# Editing an antibody Fv against the PPIase domain of trigger factor

The target was the FKBP-type PPIase domain of trigger factor, a ribosome-associated chaperone, from Mycoplasmoides gallisepticum. The site combined exposed strands rich in charged residues, facing the antibody's heavy chain, with an aromatic hollow and its surrounding loops, facing the light chain.

Target sequence: GDIAFLDFSGEIDNKAFEGGKAKNYELEIGSNSFIPGFEDQMVGMKVGEKRDLNLTFPKDYHEKTYAGKPVLFKVKLNSIKEVQLP

Starting Fv: VH: QVHLVQSGSELKKPGASVKVSCKASGYPLEIYYIKWVRQAPGQGLEWMGWIQPDGESPAYAQGFTGRFVFSLDTSVDTAFLEISSLKTEDTGIYYCATRVYTRINKETNRYAFGDVWGRGTLVTVSS VL: QSVLTQPPSASGTPGQSVNISCSGSSSITYRPAIYWYQQLPGTAPKLLIYRNNLRHSGVPDRFSGSKSDTSASLAISGLRSEDEADYYCATVEIYFNRFLFGGGTKLTVL

Predicted structure:
């Protein structure tokens, strides 16, 4: 599987939140490991492209502080690596 | 090959400070995170947090947000963990770890995945 | 605190199979992957399985991983005495850039 390396920063109510920022985060493409819609809104991104993603945490999200809240993720796609399976 | 070389064992008294080093050889830290993991005697692994290459805003696990400081010196490819105001419950082995991606050949965008750990640094806090 | 639960111990005899479970408290649906580590006595942890079911380099195929919506499992077939170790599952909490370990399972090979 391919790994996307992305910078992201998240804002709830126009304020950054703890843990909502990372650089070169390793996303396995197709894993659906982010909240619903995250990968869908990344469709068509090119390496080097920045994009704002407007999403909502699920109402049953395990971190109750964020459950059901709208979130803005600012994302930059830094690279994509094809990782050879053993 | 990629290695993480950690500093030697430390014996400290409560209230002192310690600084553990984790030197990377075979790759630059400017690209890769370093995570820190503690293991108290007879206990499981505890993720303490990690620090990203830019050195900004390291992430700390709950319980590690006060006396624990991660830093990087990319000029010598070394990560550091500093623990202040040591307590006896800080006794344990402290590991650094990272993930590396090594290009299989320069003609393709194909990489081999590596998971690399230091051997651990024993910190003993005893009065 | 760990949100991944493992049985504290497991056992088997040489040649048999054993499964070690790893369950989340309520919500592993949004976690990207389950990792499994082996820790032999006196050594650093060693990655066995990444991304739920992929074997790390050099790991024999008698080690295998699987994941469902609510739990993950490490299977070890053809048990050998050198498999006696502590085994940890782990996952990443994406929105906090955290790596969470299970409590660990001590495997005894009788």
């Amino acid at each position: 599987g391919d790994i996307a390396f992305l910078d992201f920063s998240g804002e709830i109510d126009n304020k950054a939140f703890e843990g909502g920022k990372a650089k070169n985060y390793e996303l396995e493409i197709g894993s659906n490991s982010f909240i619903p819609g995250f990968e869908d809104q990344m469709v068509g991104m090119k390496v080097g492209e920045k994009r704002d993603l407007n999403l909502t945490f699920p109402k049953d999200y395990h971190e109750k502080t964020y459950a059901g809240k709208p979130v803005l993720f600012k994302v930059k796609l830094n690279s994509i690596k094809e990782v050879q399976l053993p | 090959q990629v290695h993480l070389v950690q500093s030697g064992s430390e014996l400290k008294k409560p209230g002192a400070s310690v600084k553990v080093s984790c030197k990377a050889s075979g790759y630059p830290l400017e690209i890769y995170y370093i995570k820190w993991v503690r293991q108290a005697p007879g206990q499981g692994l505890e993720w303490m947090g990690w620090i990203q290459p830019d050195g900004e805003s390291p992430a700390y696990a709950q319980g590690f947000t006060g006396r624990f400081v991660f830093s990087l010196d990319t000029s010598v490819d070394t990560a550091f963990l500093e623990i202040s105001s040591l307590k006896t419950e800080d006794t344990g082995i402290y590991y650094c770890a990272t993930r590396v991606y090594t290009r299989i050949n320069k003609e393709t965008n194909r990489y081999a995945f590596g998971d690399v750990w230091g051997r651990g640094t024993l910190v003993t806090v005893s009065s | 605190q760990s949100v991944l639960t493992q049985p504290p111990s497991a056992s088997g005899t040489p040649g048999q199979s054993v499964n070690i479970s790893c369950s989340g408290s309520s919500s592993i649906t949004y976690r990207p992957a389950i990792y499994w580590y082996q820790q032999l006595p006196g050594t650093a942890p060693k990655l066995l399985i990444y991304r739920n079911n992929l074997r790390h380099s050099g790991v024999p195929d008698r080690f295998s991983g699987s994941k469902s919506d609510t739990s993950a499992s490490l299977a070890i077939s053809g048990l050998r005495s050198e498999d006696e170790a502590d085994y940890y599952c782990a996952t990443v909490e994406i929105y906090f850039n955290r790596f969470l370990f299970g409590g660990g399972t001590k495997l005894t090979v009788l």

All structures and outcomes here came from computational prediction, and none was measured experimentally. Binder residues carry H: or L: for the heavy or light chain, and target residues have no prefix. Numbering is sequential along each chain and follows no antibody scheme. Each step was made on the reference, meaning the best design so far, and compared with it.

## Step 1: H:Y111L and L:Y30F

H:Y111L with L:Y30F was predicted to impair binding. The leucine, in CDR-H3, kept the tyrosine's contact with K81 and its backbone hydrogen bonds to E82 and Q84, but H:Y101 lost K81. In CDR-L1, L:F30 reached P36 and Y61 as well as P58, so broader contact there did not ensure a better design.

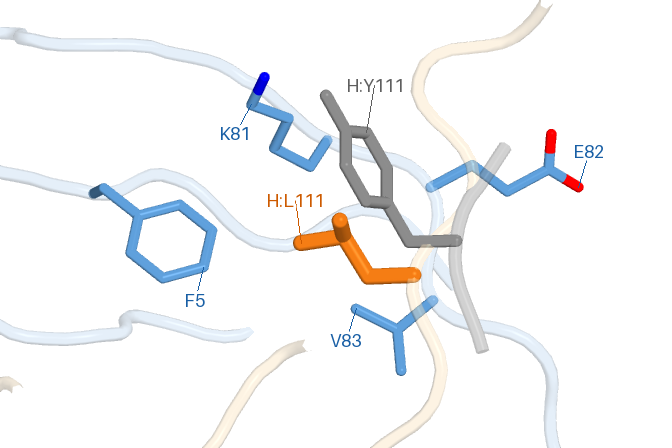
H:Y111L near F5, K81, E82 and V83, with the old side chain gray, the new one orange and target residues blue. Throughout, dashed lines are the polar contacts of just the one model drawn; the text counts only contacts that most of the models share.

## Step 2: H:Q52N, L:Y30L and L:P32G

Combining H:Q52N, L:Y30L and L:P32G left the modelled interaction about as strong. The shorter amide in CDR-H2 still hydrogen-bonded to the K23 backbone but no longer rested against that residue. L:L30 let go of P58, and L:G32, like the proline, only grazed S33. New contacts elsewhere, including H:Y32 with K81, may have compensated.

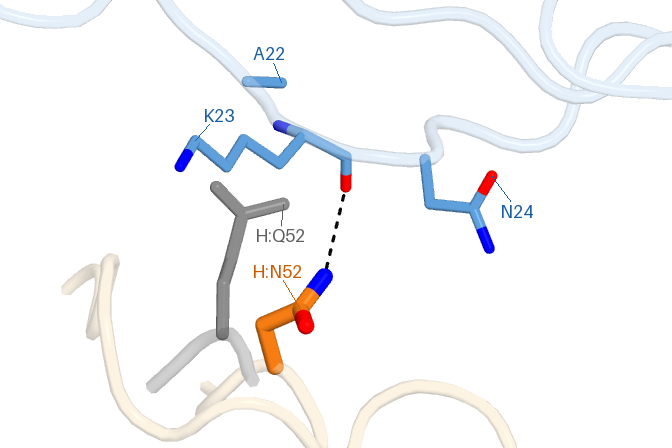
H:Q52N beside A22, K23 and N24.

## Step 3: L:P32S

Alone, L:P32S was computed to be neutral. The proline had only brushed S33 and the serine made no lasting contact, suggesting that little depended on this ring.

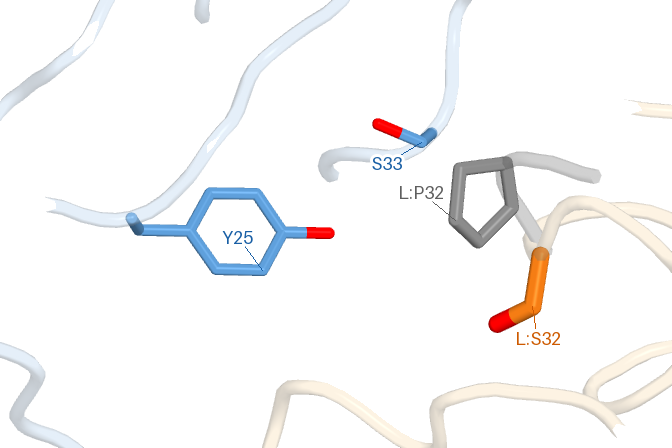
L:P32S with Y25 and S33.

## Step 4: L:I94V

L:I94V made no appreciable difference to predicted binding. The CDR-L3 isoleucine had lain against Y25, S33 and F34. Valine kept the aromatic partners and exchanged S33 for F8, apparently an even trade.

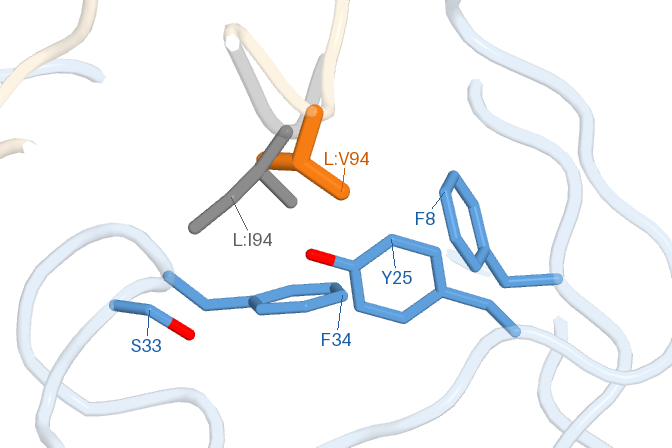
L:I94V among F8, Y25, S33 and F34.

## Step 5: L:P32R and L:F96E

With L:P32R and L:F96E, the modelled interface neither improved nor deteriorated. The arginine found no stable partner, and the glutamate gave up the phenylalanine's contacts with E63 and Y66 for a faint one with G19. The contacts did not explain why this loss was tolerated.

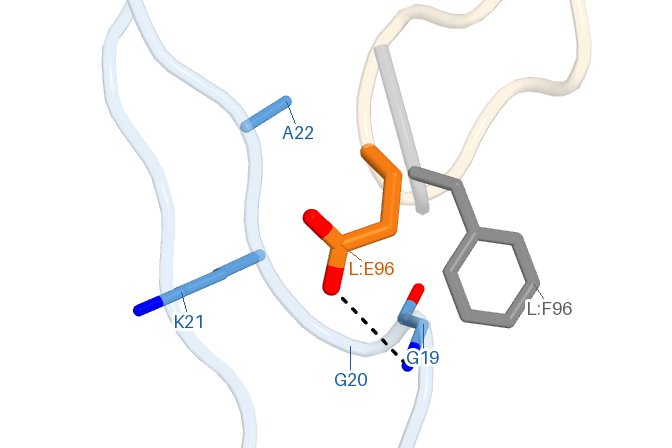
L:F96E near G19, G20, K21 and A22, with the old binder laid onto the new pose.

## Step 6: L:I28F

Predicted binding held steady after L:I28F. Neither side chain engaged the target consistently from this CDR-L1 position. H:Y101 lost K81, as in step 1, this time without evident cost.

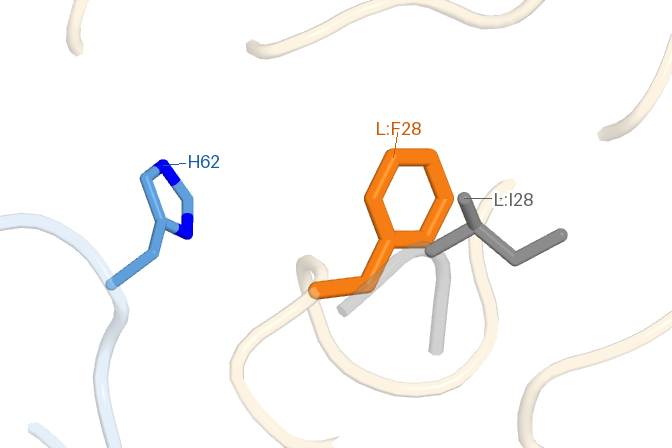
L:I28F and the target's H62.

## Step 7: H:Y33S

H:Y33S was computed to have little effect. The CDR-H1 tyrosine had skimmed K23, N24 and Y25, whereas serine hydrogen-bonded to E26. Among other shifts, H:R99 lost its salt bridge to E26, so the glutamate may simply have swapped partners.

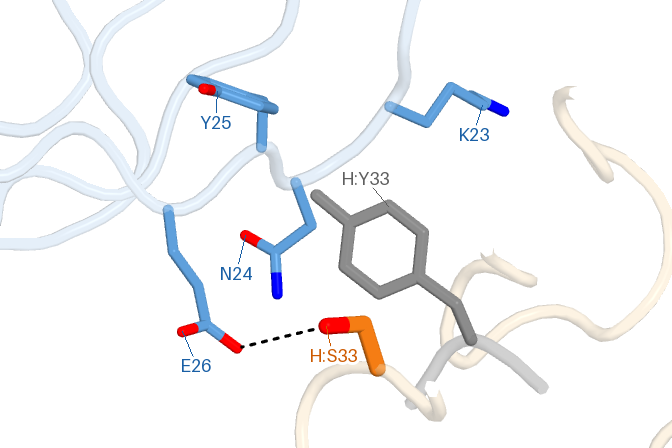
H:Y33S alongside K23, N24, Y25 and E26.

## Step 8: H:N109V and L:Y95K

The modelled interaction got weaker with H:N109V and L:Y95K. H:N109 had hydrogen-bonded to the backbones of I80 and E82, while L:Y95 had nestled among F34, I35, F57, Y61 and F73. The variant could not be placed reliably on the target, so its contacts were unknown and neither edit could be singled out.

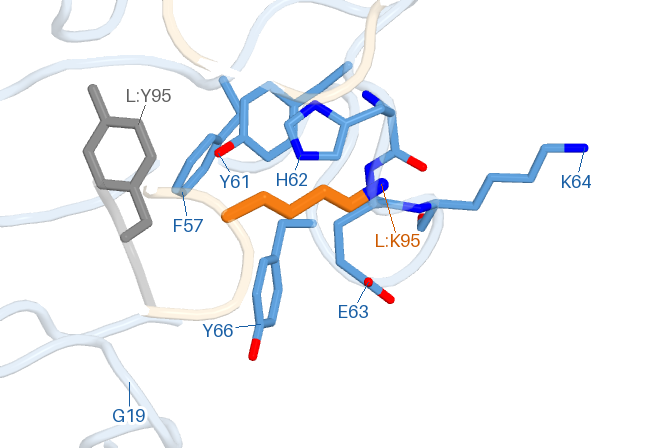
L:Y95K near F57, Y61, E63 and Y66, with the variant laid onto the earlier design's pose.

## Step 9: H:R99Y, H:Y111E and L:S27G

Together, H:R99Y, H:Y111E and L:S27G were computed to be unfavorable. Replacing the arginine removed its salt bridge to E26, and L:G27 lost H62, which met L:S26 instead. H:E111 formed a salt bridge with K81, but exposed ion pairs compete with water and often yield little.

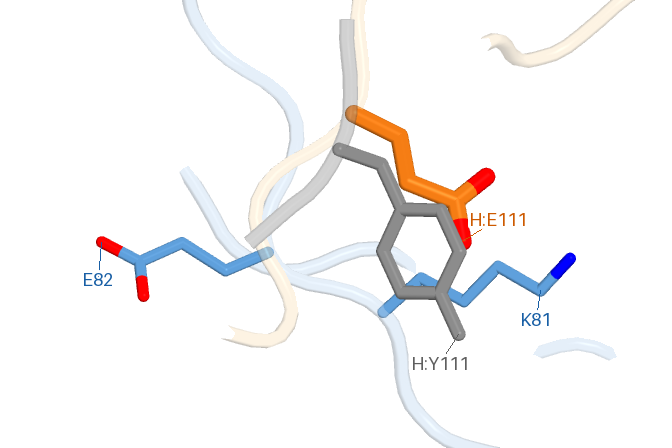
H:Y111E beside K81 and E82.

## Step 10: H:I104T, H:N109T and L:F96W

H:I104T, H:N109T and L:F96W left predicted binding essentially unchanged. H:T104 still met Q84, and the larger tryptophan ring still lay against E63 and Y66. H:T109 lost the hydrogen bonds to I80 and E82, which suggested they were dispensable in this setting.

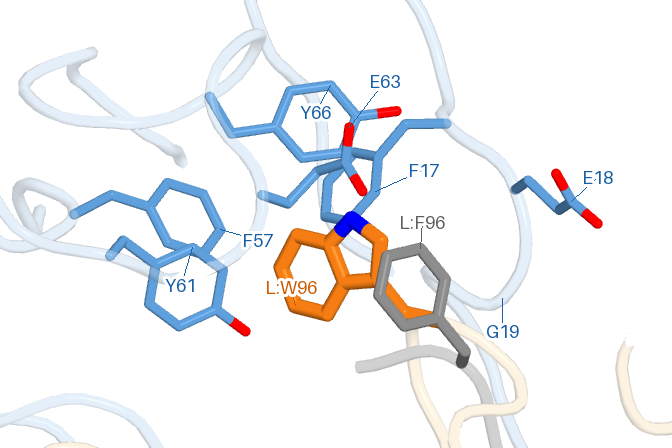
L:F96W amid F17, F57, Y61, E63 and Y66.

## Step 11: H:Y111G

The modelled interface deteriorated with H:Y111G alone. The backbone bonds to E82 and Q84 survived, but the K81 contact disappeared and H:Y101 came away from F5 and E26. Since the leucine and glutamate variants had also fallen short, albeit alongside other edits, the tyrosine ring may have helped to seat CDR-H3.

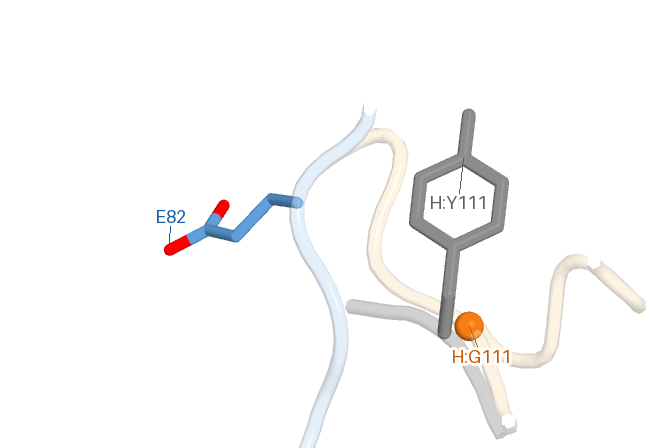
H:Y111G near E82, with the old binder laid onto the new pose.

## Step 12: H:Q52N and L:I94G

H:Q52N with L:I94G was predicted to improve binding, and this design replaced the starting Fv as the reference. H:N52 kept only its bond to the K23 backbone, as in step 2. L:G94 traded side-chain contact with Y25, S33 and F34 for a main-chain hydrogen bond with S33, while L:A33 paired similarly with S31 and H:Y32 engaged K81. Removing a branched side chain may have let the backbones approach, although the glycine was never tested alone.

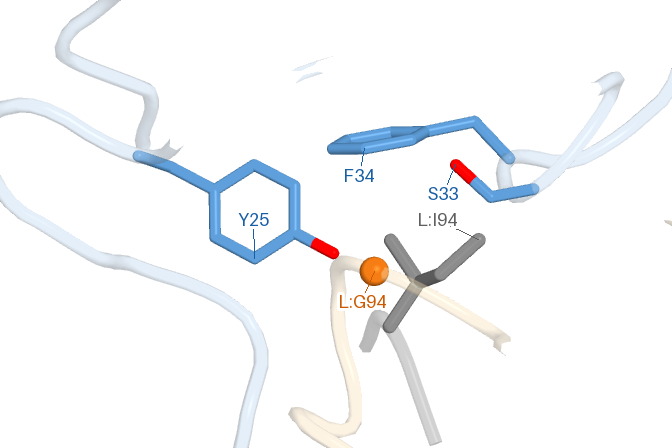
L:I94G with Y25, S33 and F34.

## Step 13: L:Y50L and L:E93F

Against the new reference, L:Y50L with L:E93F was computed to be neutral. The framework position L:50 stayed at the fringe, near E28 and L85. L:F93 lost the glutamate's hydrogen bond to Y61 and leaned on H62, perhaps balancing a polar contact with a nonpolar one.

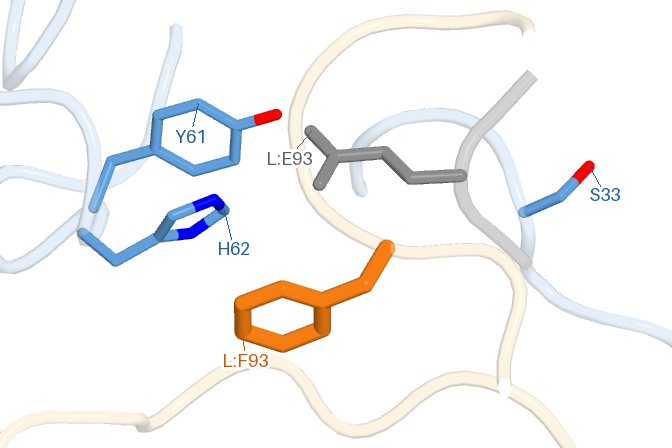
L:E93F near S33, Y61 and H62.

## Step 14: L:Y30M, L:Y95R and L:N97D

The modelled interaction was about equally strong after L:Y30M, L:Y95R and L:N97D. L:M30 lost P58 and D60, L:R95 left the aromatic hollow, and L:D97 remained peripheral. New hydrogen bonds from L:R31 to the N32 and F34 backbones may have offset this. Despite its extensive contacts, L:Y95 was replaceable here.

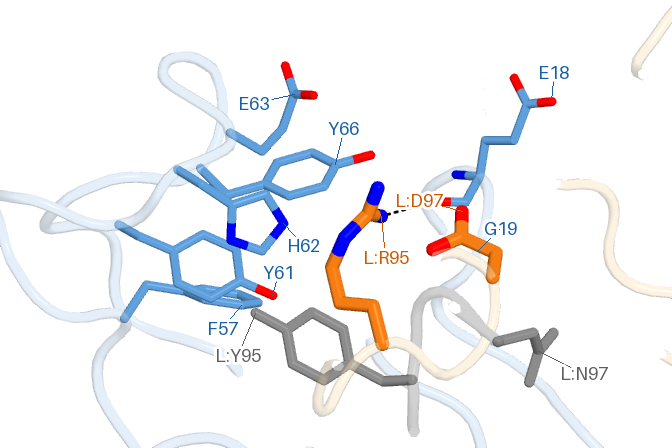
L:Y95R and L:N97D near G19, F57, Y61 and Y66.

## Step 15: H:F113V, L:I28F and L:P32S

The modelled interface improved with H:F113V, L:I28F and L:P32S, and all three entered the reference. H:V113 settled against V83, which the bulkier phenylalanine had hardly touched. L:F28 met S33, F34 and Y61, whereas isoleucine had only grazed H62, and neighboring L:S27 gained hydrogen bonds to D60. L:S32 stayed marginal.

Both light-chain edits had been neutral individually on the starting Fv. The gain could therefore have come from the valine, the combination, or the altered setting after step 12.

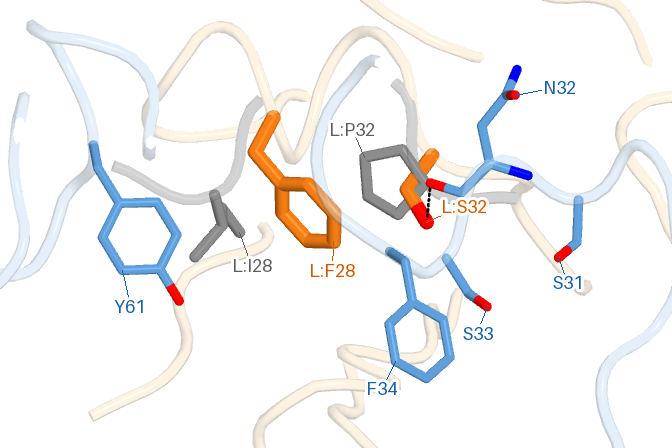
L:I28F and L:P32S near S31, N32, S33, F34 and Y61, with the old binder laid onto the new pose.

## Step 16: H:R99H

H:R99H was predicted to impair binding severely, and no dependable binding pose emerged. In the reference, the arginine had only fleeting contact with I3, E26 and E28, too little to explain so large a drop. Its long, positive side chain may have complemented those acids or supported CDR-H3 in a way that neither histidine nor the tyrosine of step 9 could.

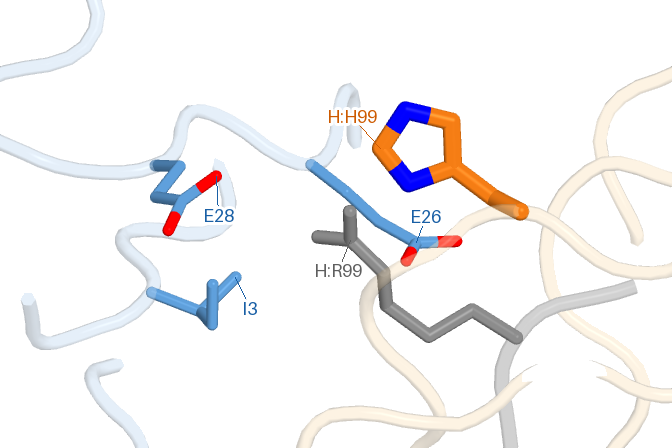
H:R99H near I3, E26 and E28, with the variant laid onto the earlier design's pose.

## Step 17: H:Y111E, L:S26H and L:R31L

H:Y111E, L:S26H and L:R31L made the modelled interaction much weaker. The glutamate again paired with K81 but lacked the tyrosine's close fit against it, and H:N109 lost its bonds to I80 and E82. L:H26 lost D60, while L:L31 contacted Y61 in place of P36. The result fitted a preference for H:Y111, though the light-chain edits may have contributed.

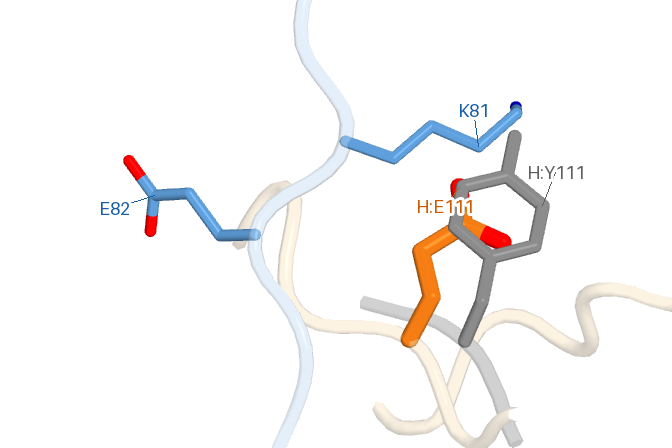
H:Y111E with K81 and E82.

## Step 18: L:V92I

L:V92I was computed to be favorable and was carried forward. Both side chains rested against S33, so the local contacts did not explain the gain. In the heavy chain, H:Y33 exchanged contacts with K23, Y25 and E26 for contact with F5 and hydrogen bonds to N24. The extra methylene may have subtly changed how the Fv sat.

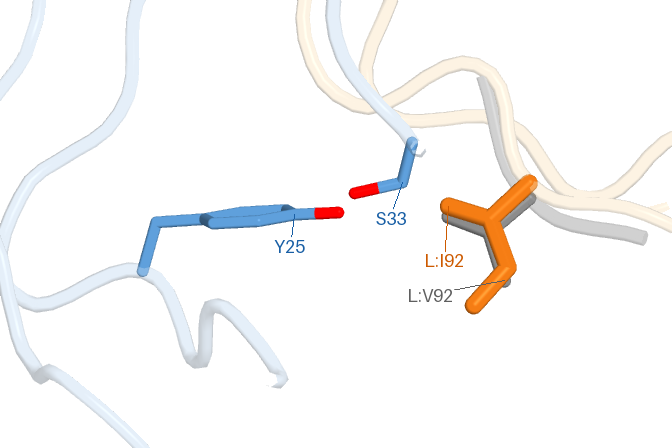
L:V92I beside Y25 and S33.

## The final design

The best design came from step 18 and carried H:Q52N, H:F113V, L:I28F, L:P32S, L:V92I and L:I94G. Its modelled interaction was far stronger than that of the starting Fv, although the interface was predicted with only moderate confidence.

Final Fv: VH: QVHLVQSGSELKKPGASVKVSCKASGYPLEIYYIKWVRQAPGQGLEWMGWINPDGESPAYAQGFTGRFVFSLDTSVDTAFLEISSLKTEDTGIYYCATRVYTRINKETNRYAVGDVWGRGTLVTVSS VL: QSVLTQPPSASGTPGQSVNISCSGSSSFTYRSAIYWYQQLPGTAPKLLIYRNNLRHSGVPDRFSGSKSDTSASLAISGLRSEDEADYYCATIEGYFNRFLFGGGTKLTVL

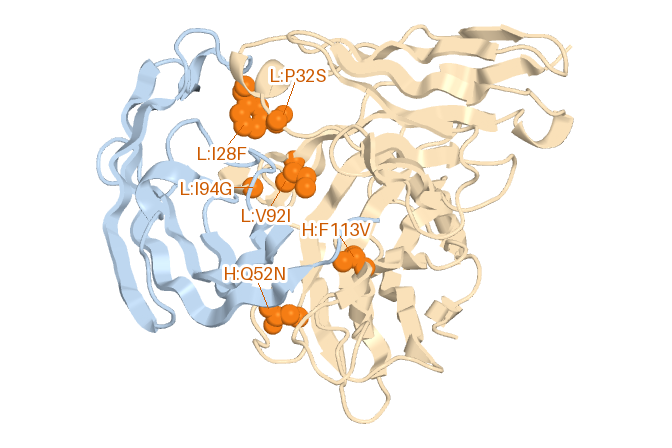
The whole final complex, with the target pale blue, the binder pale orange and side chains that differ from the start as orange spheres.

## What this target wants from a binder

Along the charged strands, the predictions favored arginine at H:99, near E26 and E28, and tyrosine at H:111, with its ring against K81 and its backbone paired with E82 and Q84. Single edits supported both preferences. H:Y101, never edited, spanned I3, F5, E26 and K81, while the compact H:V113 fitted against V83.

Around S33, the predictions favored isoleucine over valine at L:92 and, within combined edits, glycine at L:94 for backbone pairing and phenylalanine at L:28 reaching toward Y61. The rings of L:Y95 and L:F96 filled the aromatic hollow, although each was replaced in one combination without a net predicted cost. A short amide sufficed at H:52, and L:32 tolerated varied side chains.

The edits to avoid were replacements of H:R99 or H:Y111. Every design containing one was predicted to bind more weakly, even when it gained a salt bridge to K81.